The starting design is an antibody Fv directed at human acetyl-coenzyme A thioesterase (ACOT12), and modelling finds no definite way for it to sit on that target. All structures and binding effects described here are computed estimates that would have to be confirmed by experiment.

The target sequence is: CIHWDISKQASLSDSNVEALKKLAAKRGWEVTSTVEKIKIYTLEEHDVLSVWVEKHVGSPAHLAYRLLSDFTKRPLWDPHFVSCEVIDWVSEDDQLYHITCPILNDDKPKDLVVLVSRRKPLKDGNTYTVAVKSVILPSVPPSPQYIRSEIICAGFLIHAIDSNSCIVSYFNHMSASILPYFAGNLGGWSKSIEETAASCIQFLENPPDD

The starting design is: VH: EVQLVESGAEVKKPGSSVKVSCKASGYTFSKYTISWVRQAPGQGLEWMGSIIPFGDIANYAQKFQGRVTITADESTSTAYMELSSLRSEDTAVYYCARDTRDSSGYDAFDIWGQGTTVTVSS VL: QSALTQPASVSGSLGQSVTISCTGTSSDVGGYKYVHWYQQHPGKAPNLMIYDVSKRPGVSNRFSGSKSGNTASLTISGLQAEDEADYYCQSYTSSDTYVFGGGTKLTVL

A model of the two together, with the target as the first chain:
């Protein structure tokens, strides 16, 4: 896990984005579900499981990018997030967030401290990027109320199809600590992912008024 | 209906450059990697490089690093391969090929262009 | 960088079976689930034949693939005259590159 250092902000931002793009470019993804407008892939490497959720969305790519890059709105559609609060507005393209998650079963709830890095397409490009990675921030240490958790690499690649539609691809490189919970039943987890993806599509197609 | 159509044959002089196009149709261009593979007369297949249109990620074979540039224009669903500083040993048929990068297409080159013959002679 | 190893040629009689081998390393053939096979007739683009040892979309049941360790094999049963072609194996490497075998010319006697 990377220690946050404001003097290295630009290189940490680029590394965050590069890690997501490298994850997306990997080979060997296995299709595990295909349902109306949603396709789910997994990639197993040693004891790490990565997930790719591809969604066809009837919303302009630039709007999906704006909505998905604002993590304060994440709890409106993603039931895995209870709160997402900005710790620091580092730059136009980078923010630090503290994230809390719901209690599942009898476990303590989890929290996260993450760097969110975003990019608009290059001049001739067509892809928006929202990259997420956990960082160590001494001003927000782990607390006994939460199990401090880690996102190795996650985020969205948003690709315009036309002026009114896009493909939103979500990637998550899960830590080895999650694999034992999924080893026996990816089917049940796949359905939860499908439901979250459907909620994401509805949110992006019917955004709240601002 | 899924097709890759390449630009026409070219005759070039040593030291010049060639840019071959590959127009895709019948599928969502942004979802698939386009690779360029060449074949010299009487020789085998040689992978040159790839581009994933979403994310603008290009990867090149070490042999061609510095001489080849692979780009994509998503608005026209067209990939390009430009090879510079041509020599006579670059005479070959240049193919573009699509691959899915996932198990739905099994990480294979499932659709190929017809090939573009590039002849380098003085 | 390094090509996968295939025999330069193989031959078989009409109706017989032939097997073409493709040998790599633990960093390619041995390290990835899939080894793909392409058939190429003279003057034509390669055509994907096998992309999974268990799957053959749009390809005759006469073609089958297998893999053990660092070696993959393509078996063609019930040889027909139109099977005479060049055959290439292909794998993916740990350095995010593709590698082809050197090619095998199949002659049908």
């Amino acid at each position: 896990c990377i220690h946050w250092d404001i003097s290295k902000q630009a290189s940490l931002s680029d590394s965050n984005v590069e890690a997501l793009k490298k994850l997306a470019a990997k080979r060997g993804w296995e299709v595990t579900s295909t349902v109306e407008k949603i396709k789910i892939y997994t990639l197993e490497e040693h004891d790490v499981l990565s997930v790719w959720v591809e969604k066809h969305v009837g919303s302009p790519a630039h709007l999906a990018y704006r909505l998905l890059s604002d993590f304060t709105k994440r709890p409106l559609w993603d039931p895995h997030f209870v709160s997402c609060e900005v710790i620091d507005w580092v730059s136009e393209d980078d923010q630090l967030y503290h994230i809390t998650c719901p209690i599942l079963n009898d476990d303590k709830p989890k929290d996260l401290v993450v760097l969110v890095s975003r990019r608009k397409p290059l001049k001739d490009g067509n892809t928006y990027t929202v990259a997420v990675k956990s960082v160590i921030l001494p001003s927000v240490p782990p607390s006994p109320q939460y199990i401090r958790s880690e996102i190795i690499c996650a985020g969205f690649l948003i690709h315009a199809i036309d002026s009114n539609s896009c493909i939103v691809s979500y990637f998550n490189h899960m830590s080895a600590s999650i694999l034992p919970y999924f080893a026996g039943n990816l089917g049940g987890w796949s359905k939860s992912i499908e439901e979250t993806a459907a909620s994401c599509i509805q949110f992006l197609e019917n955004p709240p008024d601002d | 209906e899924v097709q890759l159509v390449e630009s026409g044959a070219e005759v070039k002089k040593p030291g010049s450059s060639v840019k071959v196009s590959c127009k895709a149709s019948g599928y969502t261009f942004s979802k698939y990697t386009i690779s360029w593979v060449r074949q010299a007369p009487g020789q085998g297949l040689e992978w040159m490089g790839s581009i994933i249109p979403f994310g603008d990620i290009a990867n090149y074979a070490q042999k061609f690093q510095g001489r080849v540039t692979i780009t994509a224009d998503e608005s026209t669903s067209t990939a390009y391969m430009e090879l510079s500083s041509l020599r006579s040993e670059d005479t070959a048929v240049y193919y573009c090929a699509r691959d899915t990068r996932d198990s739905s297409g099994y990480d294979a080159f499932d659709i190929w262009g017809q090939g573009t013959t590039v002849t380098v002679s003085s | 960088q390094s090509a996968l190893t295939q025999p330069a040629s193989v031959s078989g009689s009409l109706g017989q079976s032939v097997t073409i081998s493709c040998t790599g390393t633990s960093s390619d053939v041995g390290g990835y689930k899939y080894v793909h096979w392409y058939q190429q007739h003279p003057g034509k683009a390669p055509n994907l034949m096998i992309y999974d040892v268990s799957k053959r979309p749009g390809v005759s049941n006469r073609f089958s693939g297998s893999k053990s360790g660092n070696t993959a094999s393509l078996t063609i049963s019930g040889l027909q005259a139109e099977d005479e072609a060049d055959y290439y194996c292909q794998s993916y490497t740990s350095s995010d590159t593709y590698v082809f075998g050197g090619g095998t010319k199949l002659t049908v006697l």

Residues are numbered sequentially along each chain, not by an antibody numbering scheme, and binder residues are marked VH or VL. Each trial makes one mutation in the baseline, the best design up to that point.

The first trial makes VH T33→D in CDR-H1, and the variant is predicted to associate with the target far more readily than the starting design. With threonine there is no reliable pose to inspect. With aspartate the antibody settles into place, and the new carboxylate forms a salt bridge with R27 in a target loop. Pairing with this positive side chain probably helps to anchor the complex. The variant becomes the baseline.

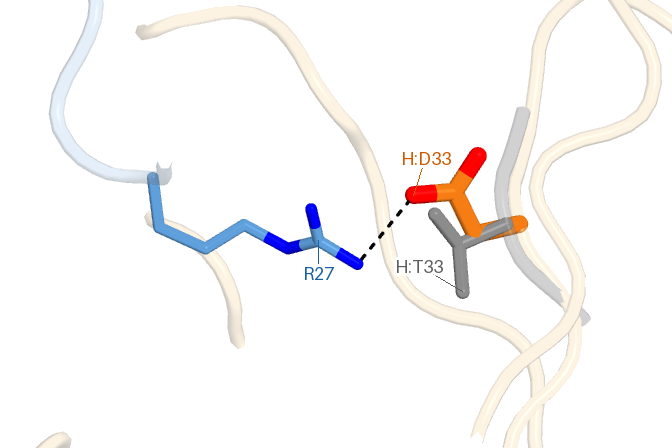
VH T33→D is shown beside target R27, with the old side chain gray, the new one orange and the target residue blue. Only one of the repeated predictions is pictured each time, with dashes for its possible hydrogen bonds; the text counts only contacts that most of the models share.

With VH G55→K in CDR-H2, predicted binding suffers greatly. The glycine only grazes target K21, T127 and L157, and once lysine replaces it the antibody has no dependable pose. A long, positive side chain may be unwelcome beside a target lysine and a nonpolar leucine, although there are no trustworthy new contacts to confirm this. The baseline is kept.

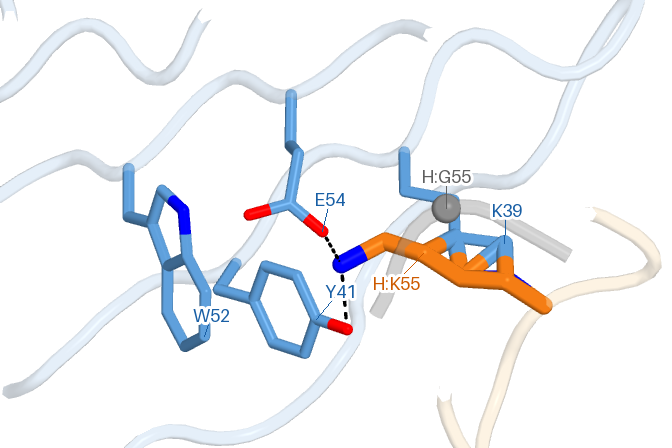
VH G55→K is shown with target K39, Y41, W52 and E54, the old binder overlaid on the new pose.

The variant VH D56→S, also in CDR-H2, has a much lower computed affinity than the baseline. The aspartate rests against G125 in a target loop, whereas the serine variant cannot be placed with any certainty. Serine is shorter and uncharged, so either reach or charge may matter, but the modest original contact does not explain so large a loss. The aspartate stays.

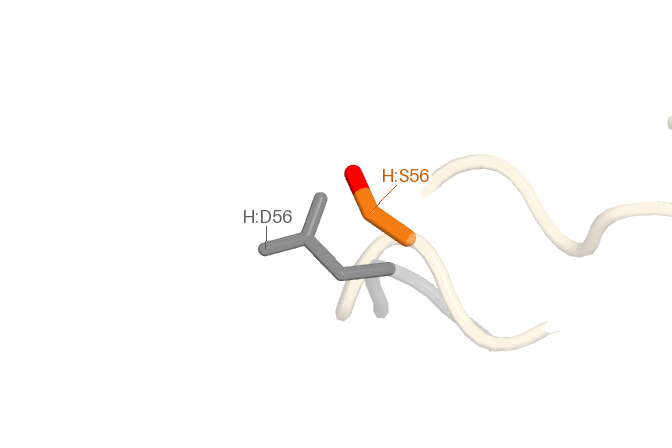
VH D56→S is shown with the old binder overlaid on the new pose and no target residue near enough to draw.

Modelled next is VH G55→T, which appears to impair binding severely. Where glycine scarcely meets the target, threonine presses against its helical residues K21, A24 and A25, and the pose shifts. New contacts form, including a salt bridge from VH K31 to target E54, but framework residue VH E74 loses its hydrogen bonds to target N126 and H159, and VL Y32 leaves target R27. Threonine branches close to the backbone and may fit only by pushing the antibody into a poorer position. The mutation is dropped.

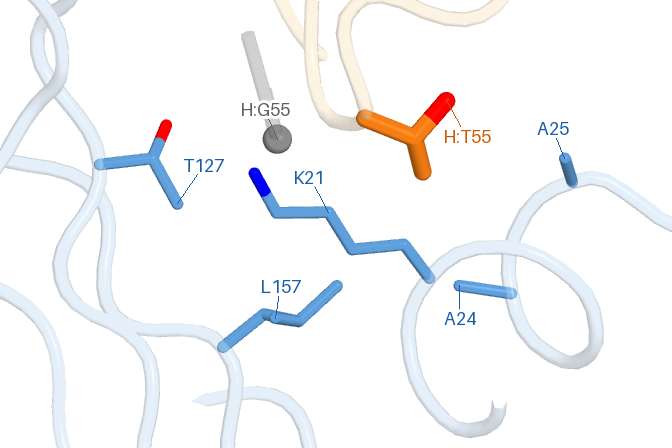
VH G55→T is shown among target K21, A24, A25, T127 and L157.

VH D107→Y, in CDR-H3, gives a variant expected to associate less readily than the baseline. The aspartate lies against target R27, forms a salt bridge with it and hydrogen-bonds to the backbone of target G28. Tyrosine merely rests on G28. Some packing is gained elsewhere, but the losses include the salt bridge between VL K33 and target E30. A bulky neutral ring seems a poor exchange for a carboxylate beside the target arginine, and the baseline stands.

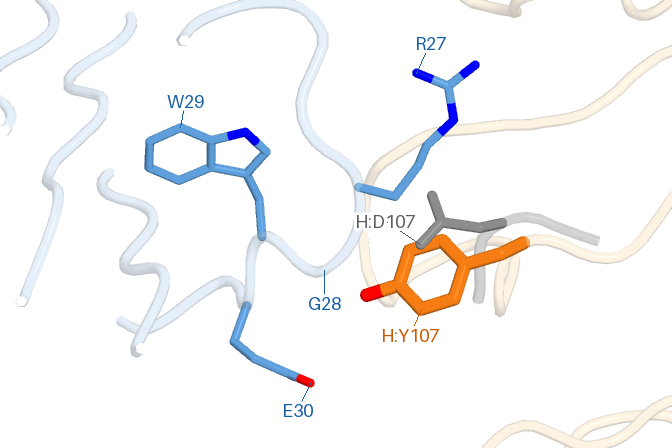
VH D107→Y is shown beside target R27, G28, W29 and E30.

In the case of VH G55→F, predicted binding improves greatly. In place of glycine's glancing contacts, the phenyl ring packs against target A24 on a helix and W52, L157, S169 and F171 on the strands. Its neighbour VH F54 also gains contact with target I167. The likely benefit is burial of a largely nonpolar, partly aromatic patch. Lysine and threonine show that simply adding a side chain is not enough, so the ring's shape and hydrophobicity probably both count. This mutation is carried forward.

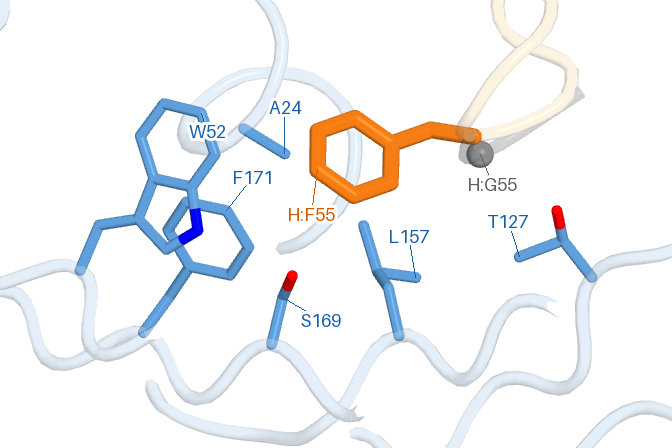
VH G55→F is shown among target A24, W52, T127, L157, S169 and F171.

For VH F55→L, the modelled affinity is far lower than that of the new baseline. Leucine touches target A24, A25 and L157 but gives up the ring's contacts with W52, S169 and F171. VH F54 repacks and loses its backbone hydrogen bond to target H159, and VL D96 loses a salt bridge with target K26. Hydrophobicity alone seems insufficient without the reach and flat face of the ring. Phenylalanine is retained.

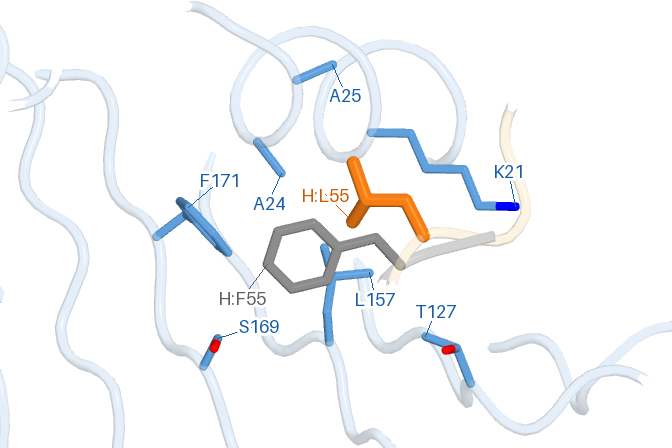
VH F55→L is shown among target K21, A24, A25, T127, L157, S169 and F171.

When VH D99→E is modelled in CDR-H3, it appears to leave binding about the same. Both acids form a salt bridge with target R27, which suggests that the extra methylene is tolerated while the charge remains. VH S103 and G105 gain backbone hydrogen bonds with target V31 and W29, respectively, while VL Y98 stops packing against target R27. With no clear advantage, the baseline keeps aspartate.

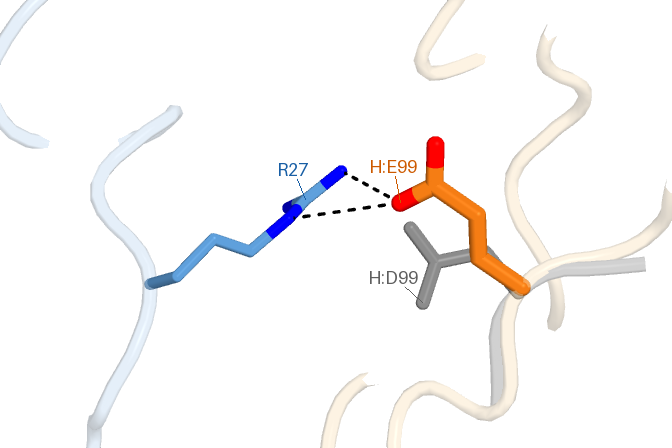
VH D99→E is shown beside target R27.

The variant carrying VH K31→R, in CDR-H1, is predicted to associate slightly more readily than the baseline. Lysine makes no lasting contact with the target, whereas arginine forms a salt bridge with E54 on a target strand. It also comes near the positive target K39, which may offset part of the benefit. Elsewhere, VH I57 meets target A25, and VH R101 hydrogen-bonds to the backbone of target K26. The mutation joins the baseline.

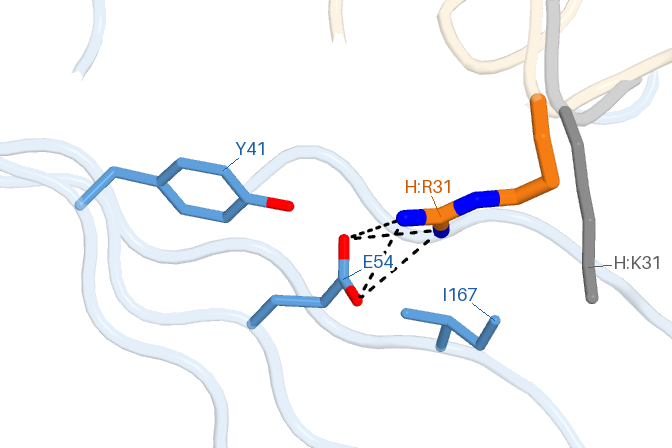
VH K31→R is shown with target Y41, E54 and I167.

As for VH F54→Q in CDR-H2, computed binding is essentially unaffected. Phenylalanine lies against target H159 and I167, and its backbone hydrogen-bonds to target T127 and H159. Glutamine keeps the T127 bond and the H159 packing, while VH R31 takes up contact with I167. VH D56 loses contacts with target G125 and N126, but the changes seem to balance, so an aromatic ring appears dispensable here. The baseline is unchanged.

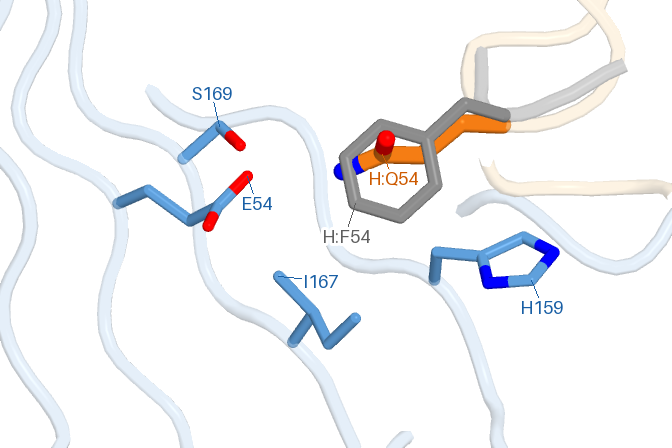
VH F54→Q is shown with target E54, H159, I167 and S169.

The VH F54→M variant has a slightly higher predicted affinity than the baseline. Methionine preserves the backbone hydrogen bonds to target T127 and H159 as well as the packing against H159 and I167. Its flexible, nonpolar chain may fit a little more comfortably, but the unchanged contacts do not account for the gain. Methionine is carried forward.

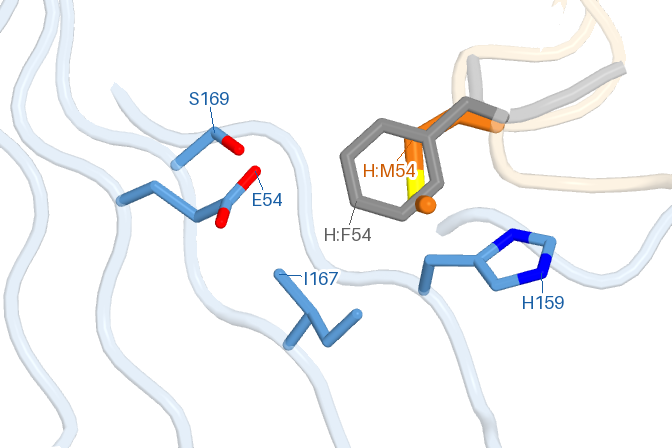
VH F54→M is shown with target E54, H159, I167 and S169.

The next trial models VH R31→N, which appears to make little difference to binding. Asparagine gives up the salt bridge with target E54 and finds no steady partner. Meanwhile CDR-H3 gains contacts, including a salt bridge from VH D102 to target K39 and packing of VH R101 against target W52. These may compensate, and the result suggests that the bridge to E54 is a minor contributor. Arginine remains in the baseline.

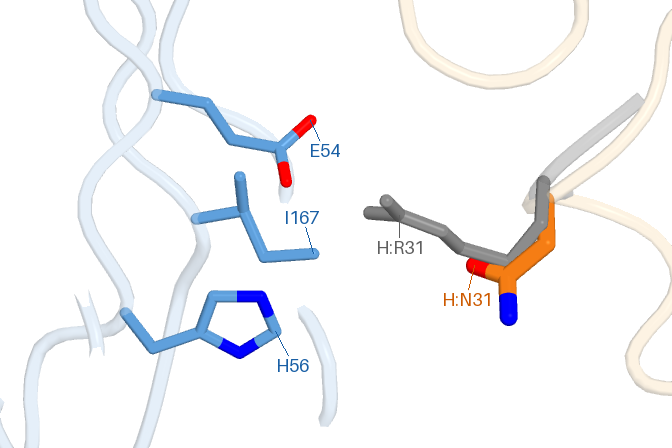
VH R31→N is shown with target E54, H56 and I167.

With VH R101→D in CDR-H3, the antibody is expected to associate far less readily than the baseline. The arginine hydrogen-bonds to the backbone of target A24 and lies against target R27 despite their like charges. The aspartate variant has no well-defined pose. Although an acid might seem a better neighbour for R27, it probably cannot reproduce the long side chain's contacts, and it may crowd negative charge near VH D33, D99 and D107. The mutation is discarded.

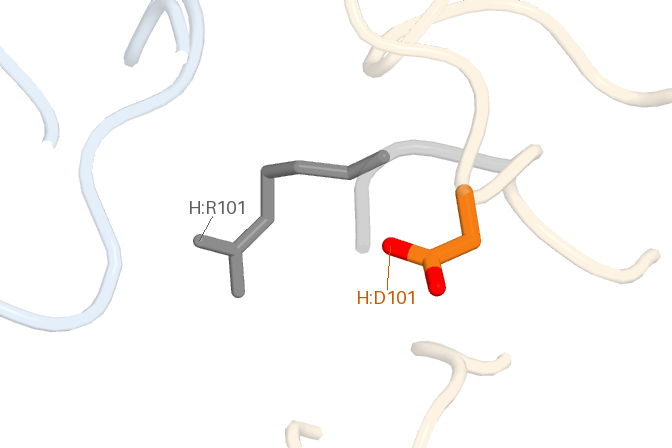
VH R101→D is shown with the old binder overlaid on the new pose and no target residue near enough to draw.

For VL Y98→M in CDR-L3, predicted binding is about the same. Tyrosine both packs against and hydrogen-bonds to target R27, while methionine hardly reaches it. However, VL Y92 gains a hydrogen bond to that arginine, and VH S103 gains one to the backbone of target V31. These new bonds plausibly cover the loss. The baseline keeps tyrosine.

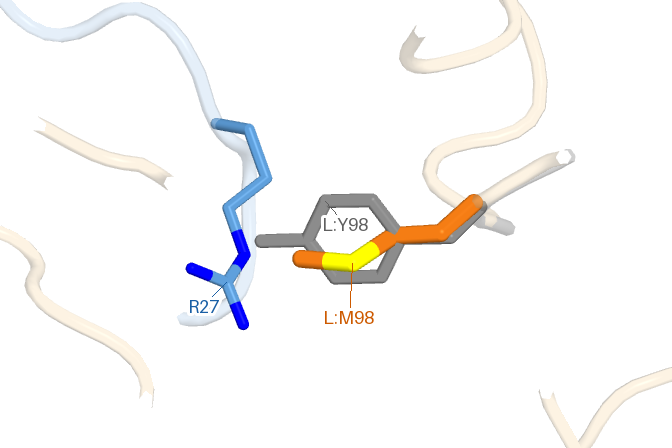
VL Y98→M is shown beside target R27.

The best design of the series combines VH K31→R, T33→D, F54→M and G55→F. It has a confidently modelled interface and ranks far above the starting design in predicted binding.

Its sequence is: VH: EVQLVESGAEVKKPGSSVKVSCKASGYTFSRYDISWVRQAPGQGLEWMGSIIPMFDIANYAQKFQGRVTITADESTSTAYMELSSLRSEDTAVYYCARDTRDSSGYDAFDIWGQGTTVTVSS VL: QSALTQPASVSGSLGQSVTISCTGTSSDVGGYKYVHWYQQHPGKAPNLMIYDVSKRPGVSNRFSGSKSGNTASLTISGLQAEDEADYYCQSYTSSDTYVFGGGTKLTVL

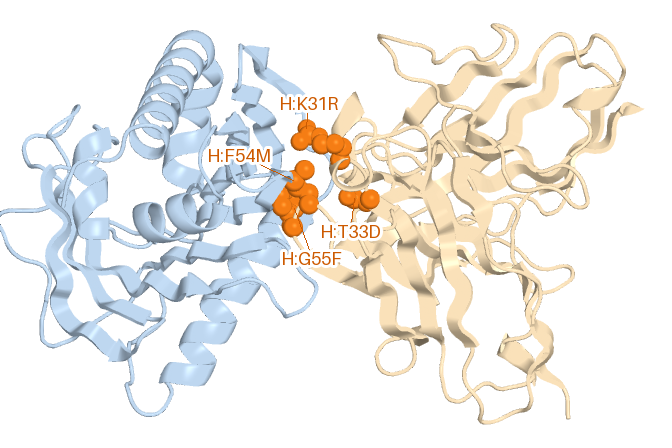
The whole final complex is shown with the target pale blue, the binder pale orange and the side chains that differ from the start as orange spheres.

The predictions favor a binder that holds ACOT12 at two main places. One is target R27, which pairs with acids at VH 33 and 99 and is flanked by VH R101, VH D107, VL Y92 and VL Y98. Aspartate is strongly favored over threonine at VH 33, while either acid serves at VH 99. The other is the patch formed by target A24, W52, L157, S169 and F171, best matched by phenylalanine at VH 55. Beside it, VH D56 is worth keeping, and in the final model it hydrogen-bonds to target N126 and T127.

VH 31, VH 54 and VL 98 are more tolerant, with at most small preferences for arginine at VH 31 and methionine at VH 54. The predictions argue against lysine, threonine or leucine at VH 55, serine at VH 56, tyrosine in place of the acid at VH 107, and reversing the charge of VH R101, even though it sits beside a target arginine.